Designing a small binder for a TusA family sulfurtransferase

The surface our binder covers is formed by two helices and a nearby loop on an archaeal sulfurtransferase of the TusA family. It is a patch of proline, valine and aromatic side chains, bordered by charged ones. None of these designs has been made or tested, so every structure and every effect on binding is a prediction.

Here is the target: MPDRGEGFPRPTKTLDCIGLYCPEPVFRTREEISMVQVGQVLEVLADDPAFESDMRSWAKHSGHEVLSVEKVDGKFRFLIRRIM

And here is the starting design, a helical minibinder of 94 residues: PSEEEEREERREFRRELLRLYREMRKLFLIYLRNEGDPDFDKILEELRKLRKKKDDLKERFRRDRSRFDEKFIEKAEAYLRTMDNFLEYILREQ

In silico complex, binder last:
């Protein structure tokens, strides 16, 4: 399906966390983002209602860049770029 | 125990489990953000207290499992597994 985000680099990898409860998607994102190259984009999919709040809080403290957050039909699509 | 009393007991257990899960999630997120926080020992102490509550809820769930509907059983097992994984990750590293 087409991505409708503005200023959207293509993600290098997709992490599927649909069906997982927070904070597990955050923990998996923390592990996975260390495995992409600096400057690359990780896409994270999740549907726990707490996901956006938890992820934004973690990303802020970790220093990685949140590029976009979309929510469609109760599912979040989070694009985050690895910094350093 | 009446059908209504059993229904209320199941609702109370659901509330207790969700409340514990929210508390533990908050502490785990604080841990993930800030491993060098001066309050780290306080977080670990609180997690140990919550682990005791989780162990109690886990045993009560095991004992009364058949009284819950399949949808709740699946959710409760996921919550308990998630809490076990986080506790193992955080407390084993100490």
């Amino acid at each position: 399906m087409p991505d409708r985000g503005e200023g959207f680099p293509r993600p290098t990898k997709t992490l599927d966390c649909i069906g997982l409860y927070c904070p597990e998607p955050v923990f998996r994102t923390r592990e996975e983002i260390s495995m992409v190259q600096v400057g690359q984009v990780l896409e994270v999919l999740a549907d726990d209602p707490a996901f956006e709040s938890d992820m934004r809080s973690w990303a802020k403290h970790s220093g990685h860049e949140v590029l976009s957050v979309e929510k469609v039909d109760g599912k979040f699509r989070f694009l985050i770029r690895r910094i350093m | 125990p009446s059908e209504e009393e059993e229904r209320e007991e199941r609702r109370e257990f659901r509330r207790e489990l969700l409340r514990l899960y929210r508390e533990m999630r908050k502490l785990f997120l604080i841990y993930l953000r800030n491993e060098g926080d001066p309050d780290f020992d306080k977080i670990l102490e609180e997690l140990r207290k919550l682990r005791k509550k989780k162990d109690d809820l886990k045993e009560r769930f095991r004992r009364d499992r058949s009284r819950f509907d399949e949808k709740f059983i699946e959710k409760a097992e996921a919550y308990l597994r998630t809490m076990d994984n986080f506790l193992e990750y955080i407390l084993r590293e100490q």

The binder's first helix lies across target Pro23, Val26 and Phe27 and reaches Trp58 and His61. Its third helix runs from target Tyr21 past Glu24 to Arg30. Each step alters the best design so far, which we call the template, and is judged against it.

1. We begin with Leu29→Met and Glu35→Asp. Binder Leu29 rests against target Pro23, Val26 and Asp54, while Glu35 forms a salt bridge with target Arg30. Together the changes are expected to enhance affinity, and this becomes the template. Met29 keeps Pro23 and Asp54, and Asp35 keeps the bridge. Flexible methionine may fit more easily, but the contacts offer no clear explanation.

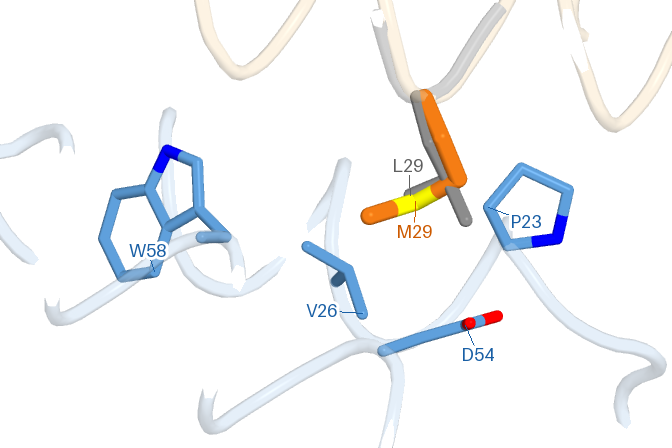
Leu29→Met near target Pro23, Val26, Asp54 and Trp58, with old side chains gray, new ones orange and target residues blue. In every panel, a dashed line is a polar contact in that particular model; the text follows the consensus of the predictions, so the two can differ.

2. Next comes Thr82→Ser, in the third helix, where the threonine only grazes target Tyr21 and Glu24. Predicted binding is reduced. The variant finds no reliable placement on the target, so the missing methyl group may matter more than that light contact suggests.

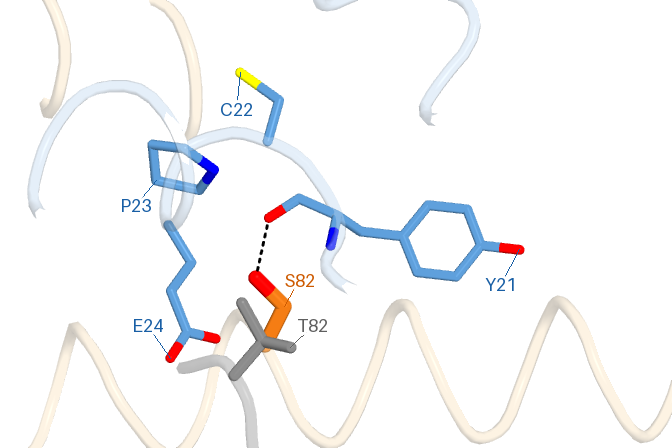
Thr82→Ser beside target Tyr21, Cys22, Pro23 and Glu24.

3. Now take Arg33→Leu with Phe86→Trp. Binder Arg33 hydrogen-bonds to target Ser57 and leans on His61, and Phe86 covers target Pro23, Glu24 and Phe27. The pair is predicted to weaken binding, and the docking becomes uncertain. Tryptophan may be too bulky here, though either change could be responsible.

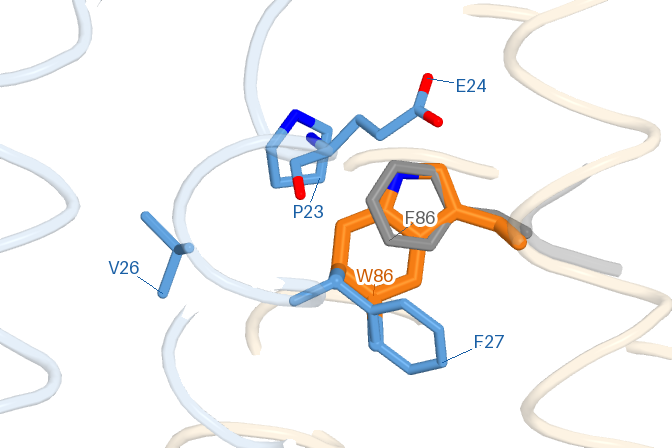
Phe86→Trp with target Pro23, Glu24, Val26 and Phe27.

4. This step combines Leu32→Gln and Tyr79→Asp. Binder Leu32 sits among target Val26, Phe27 and Arg30, and Tyr79 lies against target Tyr21. Predicted binding is greatly reduced, with no dependable model of the complex. Both changes put polar groups where hydrophobic surfaces meet, which probably costs packing.

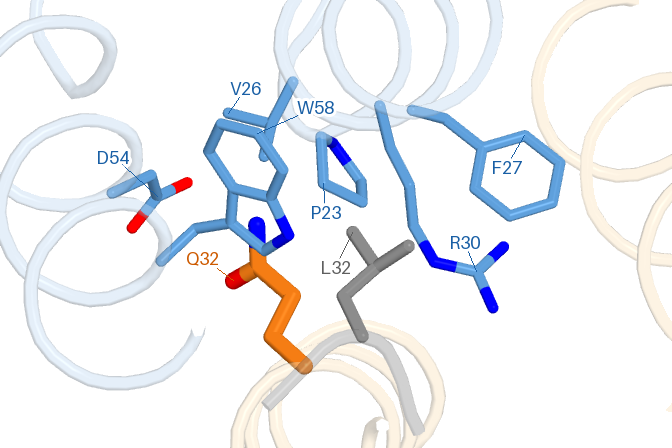
Leu32→Gln, overlaid on the template, near target Val26, Phe27 and Arg30.

5. Here we make Tyr21→Ala, Arg33→His and Ala78→His. The binder's own Tyr21 hydrogen-bonds to the backbone of target Cys22, Arg33 meets target Ser57 and His61, and Ala78 touches the target's Tyr21. The combination is expected to reduce affinity, and leaves the binder's position in doubt. Alanine cannot make the side-chain hydrogen bond, and histidine at 78 may crowd the target's loop.

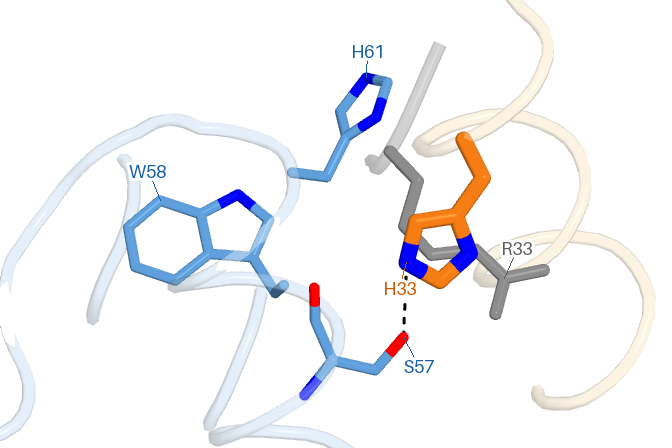
Arg33→His facing target Ser57, Trp58 and His61.

6. Consider Ala78→Trp with Thr82→Met. Both original residues lie by target Tyr21, with Thr82 also brushing Glu24. These changes are predicted to weaken binding sharply. No convincing complex emerges, plausibly because the larger side chains hold the third helix away from the loop.

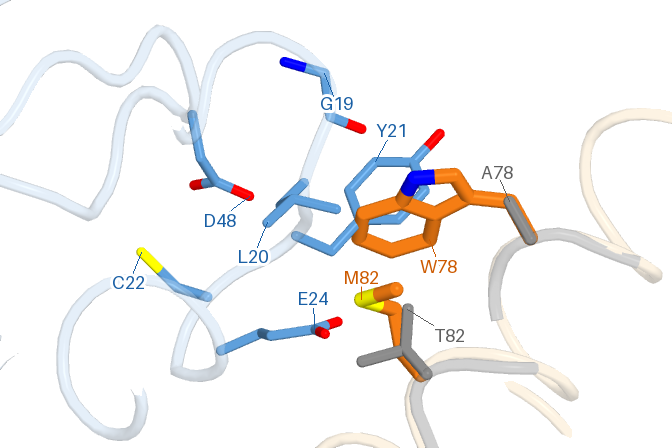
Ala78→Trp and Thr82→Met, overlaid on the template, around target Tyr21, Cys22 and Glu24.

7. Back in the first helix, we try Arg25→Asn and Met29→Arg. Both template residues contact target Pro23 and Asp54, with Arg25 forming a salt bridge to the aspartate. Predicted binding is much reduced, and the orientation is unresolved. Asparagine gives up the bridge, and arginine at 29 probably suits the nonpolar proline poorly.

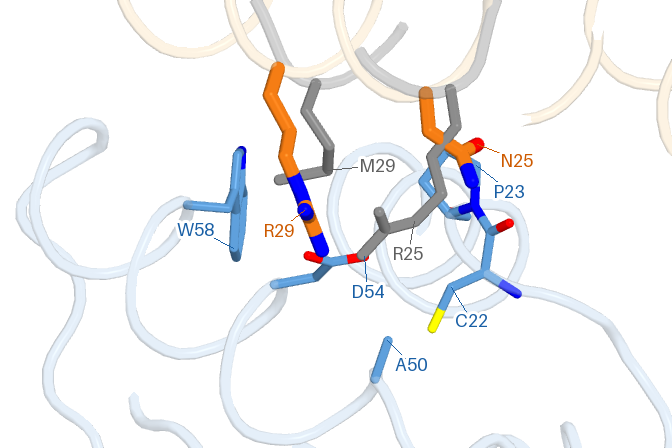
Arg25→Asn and Met29→Arg, overlaid on the template, near target Pro23 and Asp54.

8. Phe86→Thr replaces the binder's ring over target Pro23, Glu24 and Phe27. This is expected to enhance affinity greatly, and we carry it forward. Thr86 still reaches Pro23 and Phe27. Binder Met29 leaves Pro23, but Asn85 now hydrogen-bonds to target Glu24, Thr82 settles against target Tyr21, and Leu32 meets Trp58. The smaller side chain seems to let the binder sit closer.

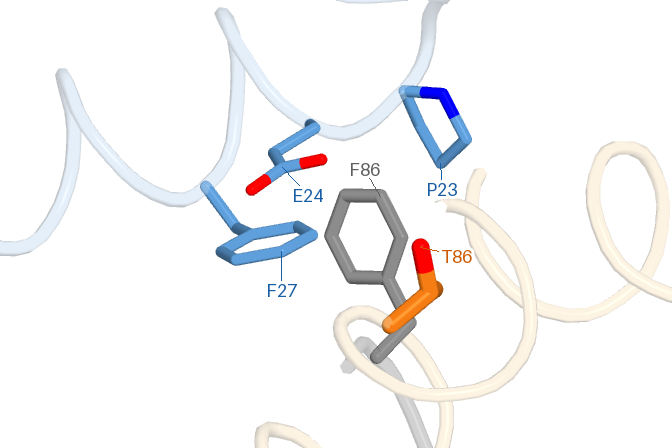
Phe86→Thr with target Pro23, Glu24 and Phe27.

9. We now pair Arg33→Leu with Thr82→Ser. In this template, Arg33 rests on target His61 and Thr82 on target Tyr21. The result is predicted to weaken binding. Leu33 adds a backbone hydrogen bond to His61, and Ser82 bonds to the backbone of target Cys22, but the packing of 82 against Tyr21 disappears, as does that of binder Thr86 against Phe27. Given step 2, serine is the likelier cause.

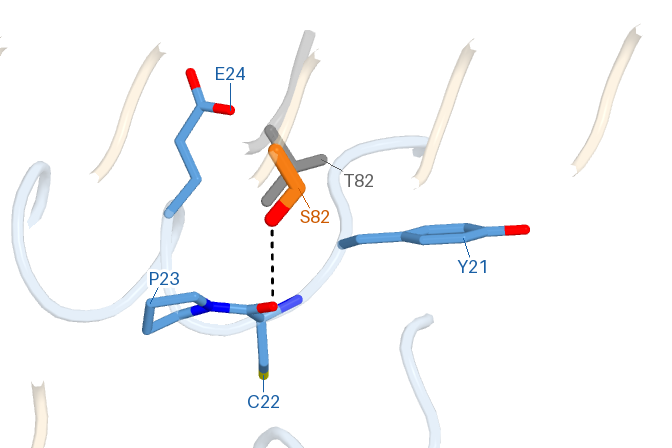
Thr82→Ser among target Tyr21, Cys22, Pro23 and Glu24.

10. Arg33→Leu appears again, with Ala78→Gly and Glu93→Asp. Binder Arg33 touches target His61, Ala78 touches target Tyr21, and Glu93 has no lasting partner. Predicted binding is improved, and all three enter the template. Leu33 nestles against target Ser57, Trp58 and His61, bonding to the histidine through its backbone. Gly78 only skims Tyr21, Asp93 forms a salt bridge with target Arg30, and binder Tyr31 and Leu32 gain contact with Phe27. Both the hydrophobic fit and the charge pair may contribute.

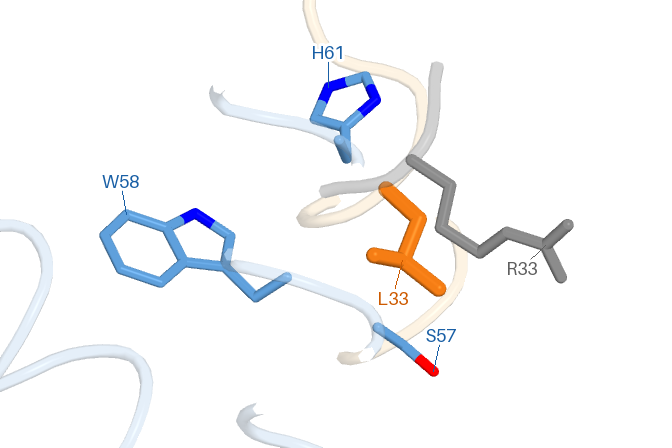
Arg33→Leu beside target Ser57, Trp58 and His61.

11. Next are Arg60→Asp, in the second helix, and Leu91→Met, in the third. Neither residue touches the target consistently. The changes are predicted to strengthen binding, so we keep both. The new residues also stay off the target, while binder Thr82 gains a hydrogen bond to target Glu24. Any benefit is presumably indirect.

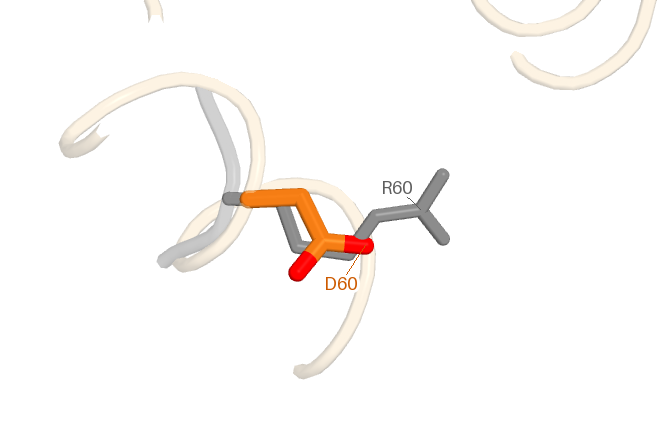
Arg60→Asp, with no target residue close enough to draw.

12. Phe28→His alters a binder ring that lies against target Pro23 and Phe27. It is expected to reduce affinity substantially. The binder shifts, and His28 retains only Pro23. Binder Tyr21 trades its bond to target Cys22 for one to Asp48, while Met29 loses Pro23 and Tyr31 loses Phe27. A polar ring probably fits this hydrophobic spot badly.

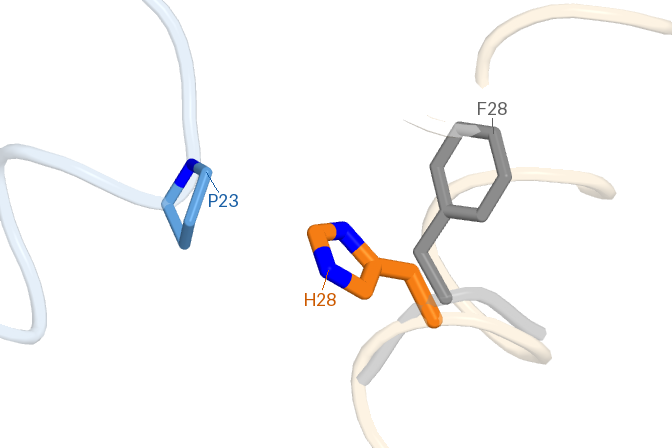
Phe28→His near target Pro23, with the previous binder overlaid on the new pose.

13. Now we make Tyr21→Gln and Phe28→Gly. Binder Tyr21 bonds to the backbone of target Cys22, and Phe28 covers target Pro23 and Phe27. Predicted binding is improved, giving us a new template. Gln21 preserves the hydrogen bond, and Gly28 hardly contacts the target. Binder Arg25 moves from Pro23 to Ala50, and Met29 reaches Val26. Shedding bulk may let the helix settle, though we cannot separate the two changes.

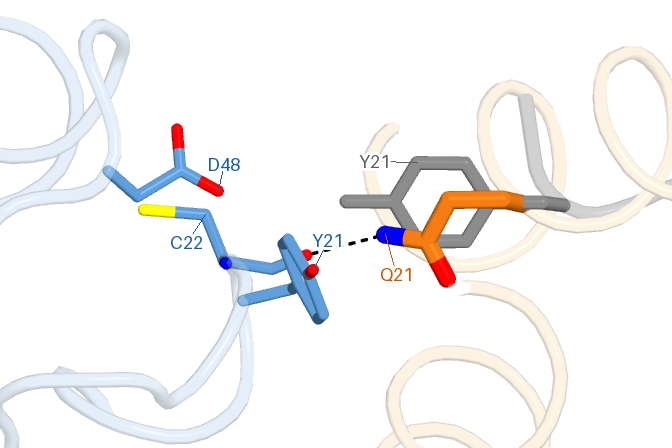
Tyr21→Gln near target Tyr21, Cys22 and Asp48.

14. This step brings Met29→Lys, Asp35→Ile and Asp93→Tyr. Binder Met29 lies against target Pro23, Val26 and Asp54, Asp35 now hydrogen-bonds to His61, and Asp93 pairs with Arg30. The set is predicted to weaken binding. Lys29 forms a salt bridge with Asp54 but abandons the packing, Ile35 just brushes Arg30, and Tyr93 finds no stable partner. The new bridge apparently cannot repay those losses.

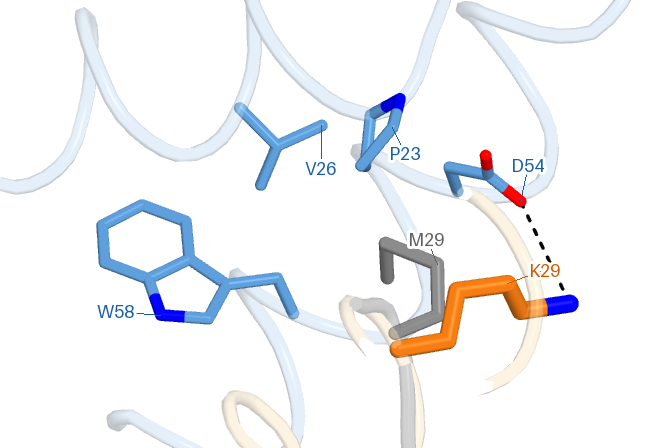
Met29→Lys with target Pro23, Val26, Asp54 and Trp58.

15. Arg25→Gln comes alone. The arginine touches target Cys22 and Ala50 and forms a salt bridge with Asp54. Predicted binding is reduced. Gln25 contacts Cys22 and Pro23 and still hydrogen-bonds to Asp54, while contacts around target Phe27 and Arg30 rearrange. A neutral amide seems a poor substitute for a positive charge beside this aspartate.

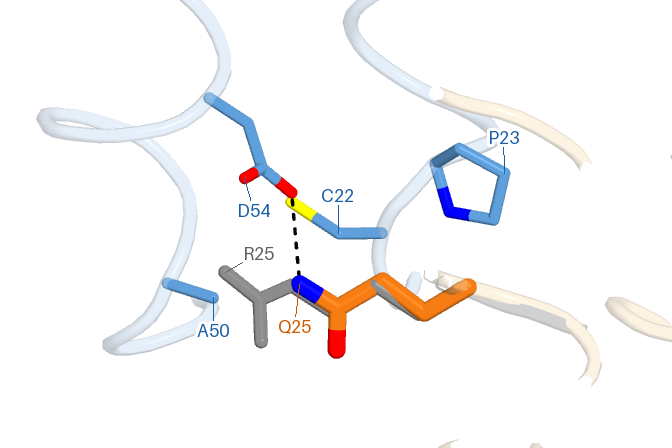
Arg25→Gln among target Cys22, Pro23, Ala50 and Asp54.

16. We turn to Gly28→Asn and Arg81→Glu. Binder Gly28 only skims target Pro23 and Phe27, and Arg81 has no regular contact. The pair is expected to reduce affinity markedly. Asn28 presses against Pro23 and Phe27, Glu81 stays clear, and binder Met29 loses target Val26. As with histidine, burying a polar group at 28 is a plausible cost, although the charge reversal may contribute.

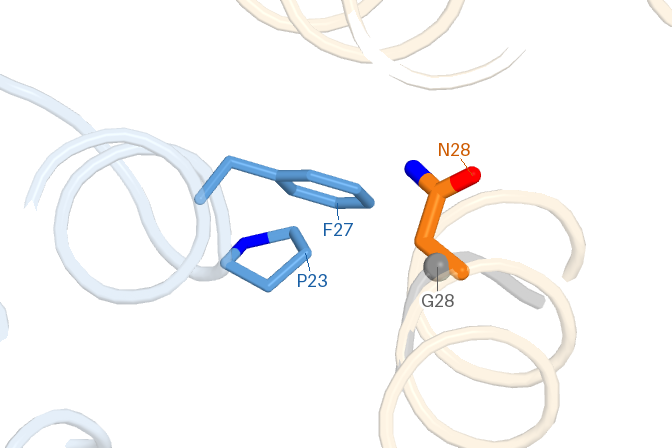
Gly28→Asn beside target Pro23 and Phe27.

17. Take Arg25→Ala with Leu33→Arg. Binder Arg25 holds the bridge to target Asp54, and Leu33 fits against Ser57, Trp58 and His61. Predicted binding is greatly reduced. Ala25 merely grazes target Cys22 and Pro23, and Arg33 keeps only His61. Losing the bridge and the tryptophan contact together probably loosens the first helix.

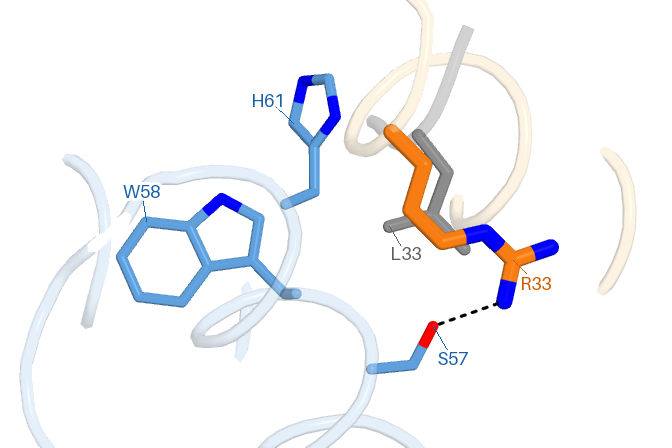
Leu33→Arg facing target Ser57, Trp58 and His61.

18. Thr86→Leu changes a binder residue resting on target Pro23 and Phe27. It is predicted to weaken binding. Leucine touches the same residues, but binder Met29 loses target Val26, and hydrogen bonds vanish between Thr82 and the target's Tyr21 backbone and between Tyr89 and target Glu31. As with phenylalanine, extra bulk seems to prop the helix away.

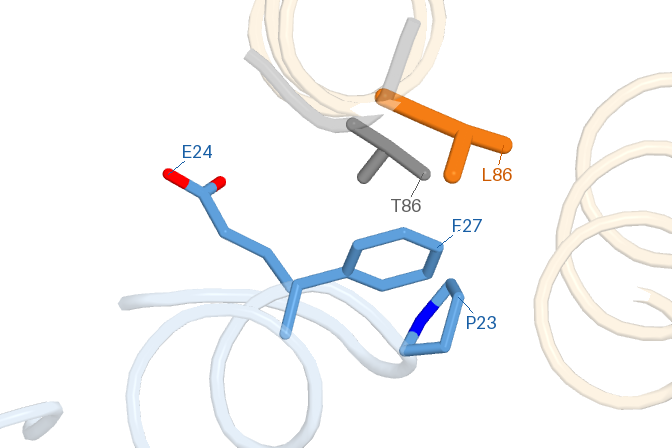
Thr86→Leu near target Pro23, Glu24 and Phe27.

19. Here the changes are Asp35→Ile and Tyr89→Leu. Binder Asp35 bonds to target His61, while Tyr89 lies along target Phe27, Arg28 and Glu31, hydrogen-bonding to the glutamate. Predicted binding is essentially unchanged, and the template stays. Ile35 lightly touches target Arg30, and Leu89 keeps just Phe27. The lost hydrogen bonds may be worth little, or the changes may offset each other.

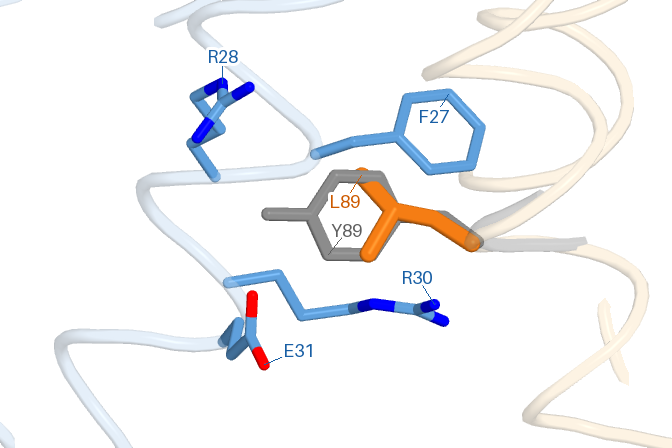
Tyr89→Leu with target Phe27, Arg28, Arg30 and Glu31.

The best design is the template from step 13, which also carries the changes from steps 1, 8, 10 and 11. Its interface is modelled with confidence, and its predicted binding is greatly improved over the start.

Its sequence is: PSEEEEREERREFRRELLRLQREMRKLGMIYLLNDGDPDFDKILEELRKLRKKKDDLKEDFRRDRSRFDEKFIEKAEGYLRTMDNTLEYIMRDQ

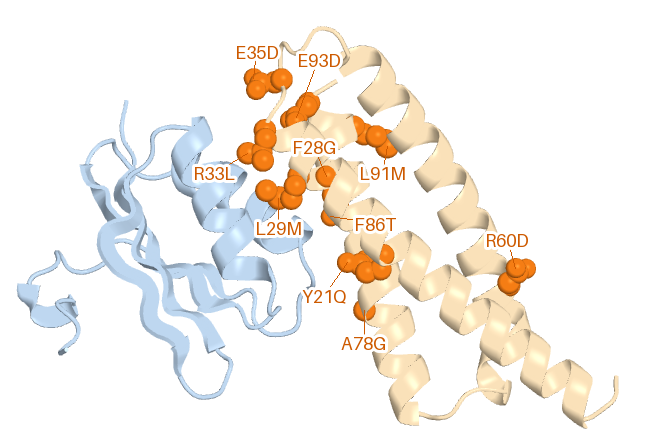
The final complex, with the target pale blue, the binder pale orange and side chains that differ from the start as orange spheres.

So what does this target want? The predictions favor hydrophobic side chains at binder positions 29, 32 and 33, spanning target Pro23, Val26, Phe27, Trp58 and His61, with Tyr79 against the target's Tyr21. They also favor leaving room. Threonine at 86 is the clearest single gain, threonine beats serine at 82, and glycine at 28 and 78 arrives in improved designs, though always alongside other changes.

Around that core, the models favor arginine at 25 for target Asp54, a hydrogen-bond donor at 21 for the Cys22 backbone, Asn85 for Glu24 and aspartate at 93 for Arg30. Positions 35 and 89 appear more forgiving. The predictions argue against bulk at 78, 82 and 86, polar side chains at 28 and 32, a positive charge at 29, and giving up the charge at 25.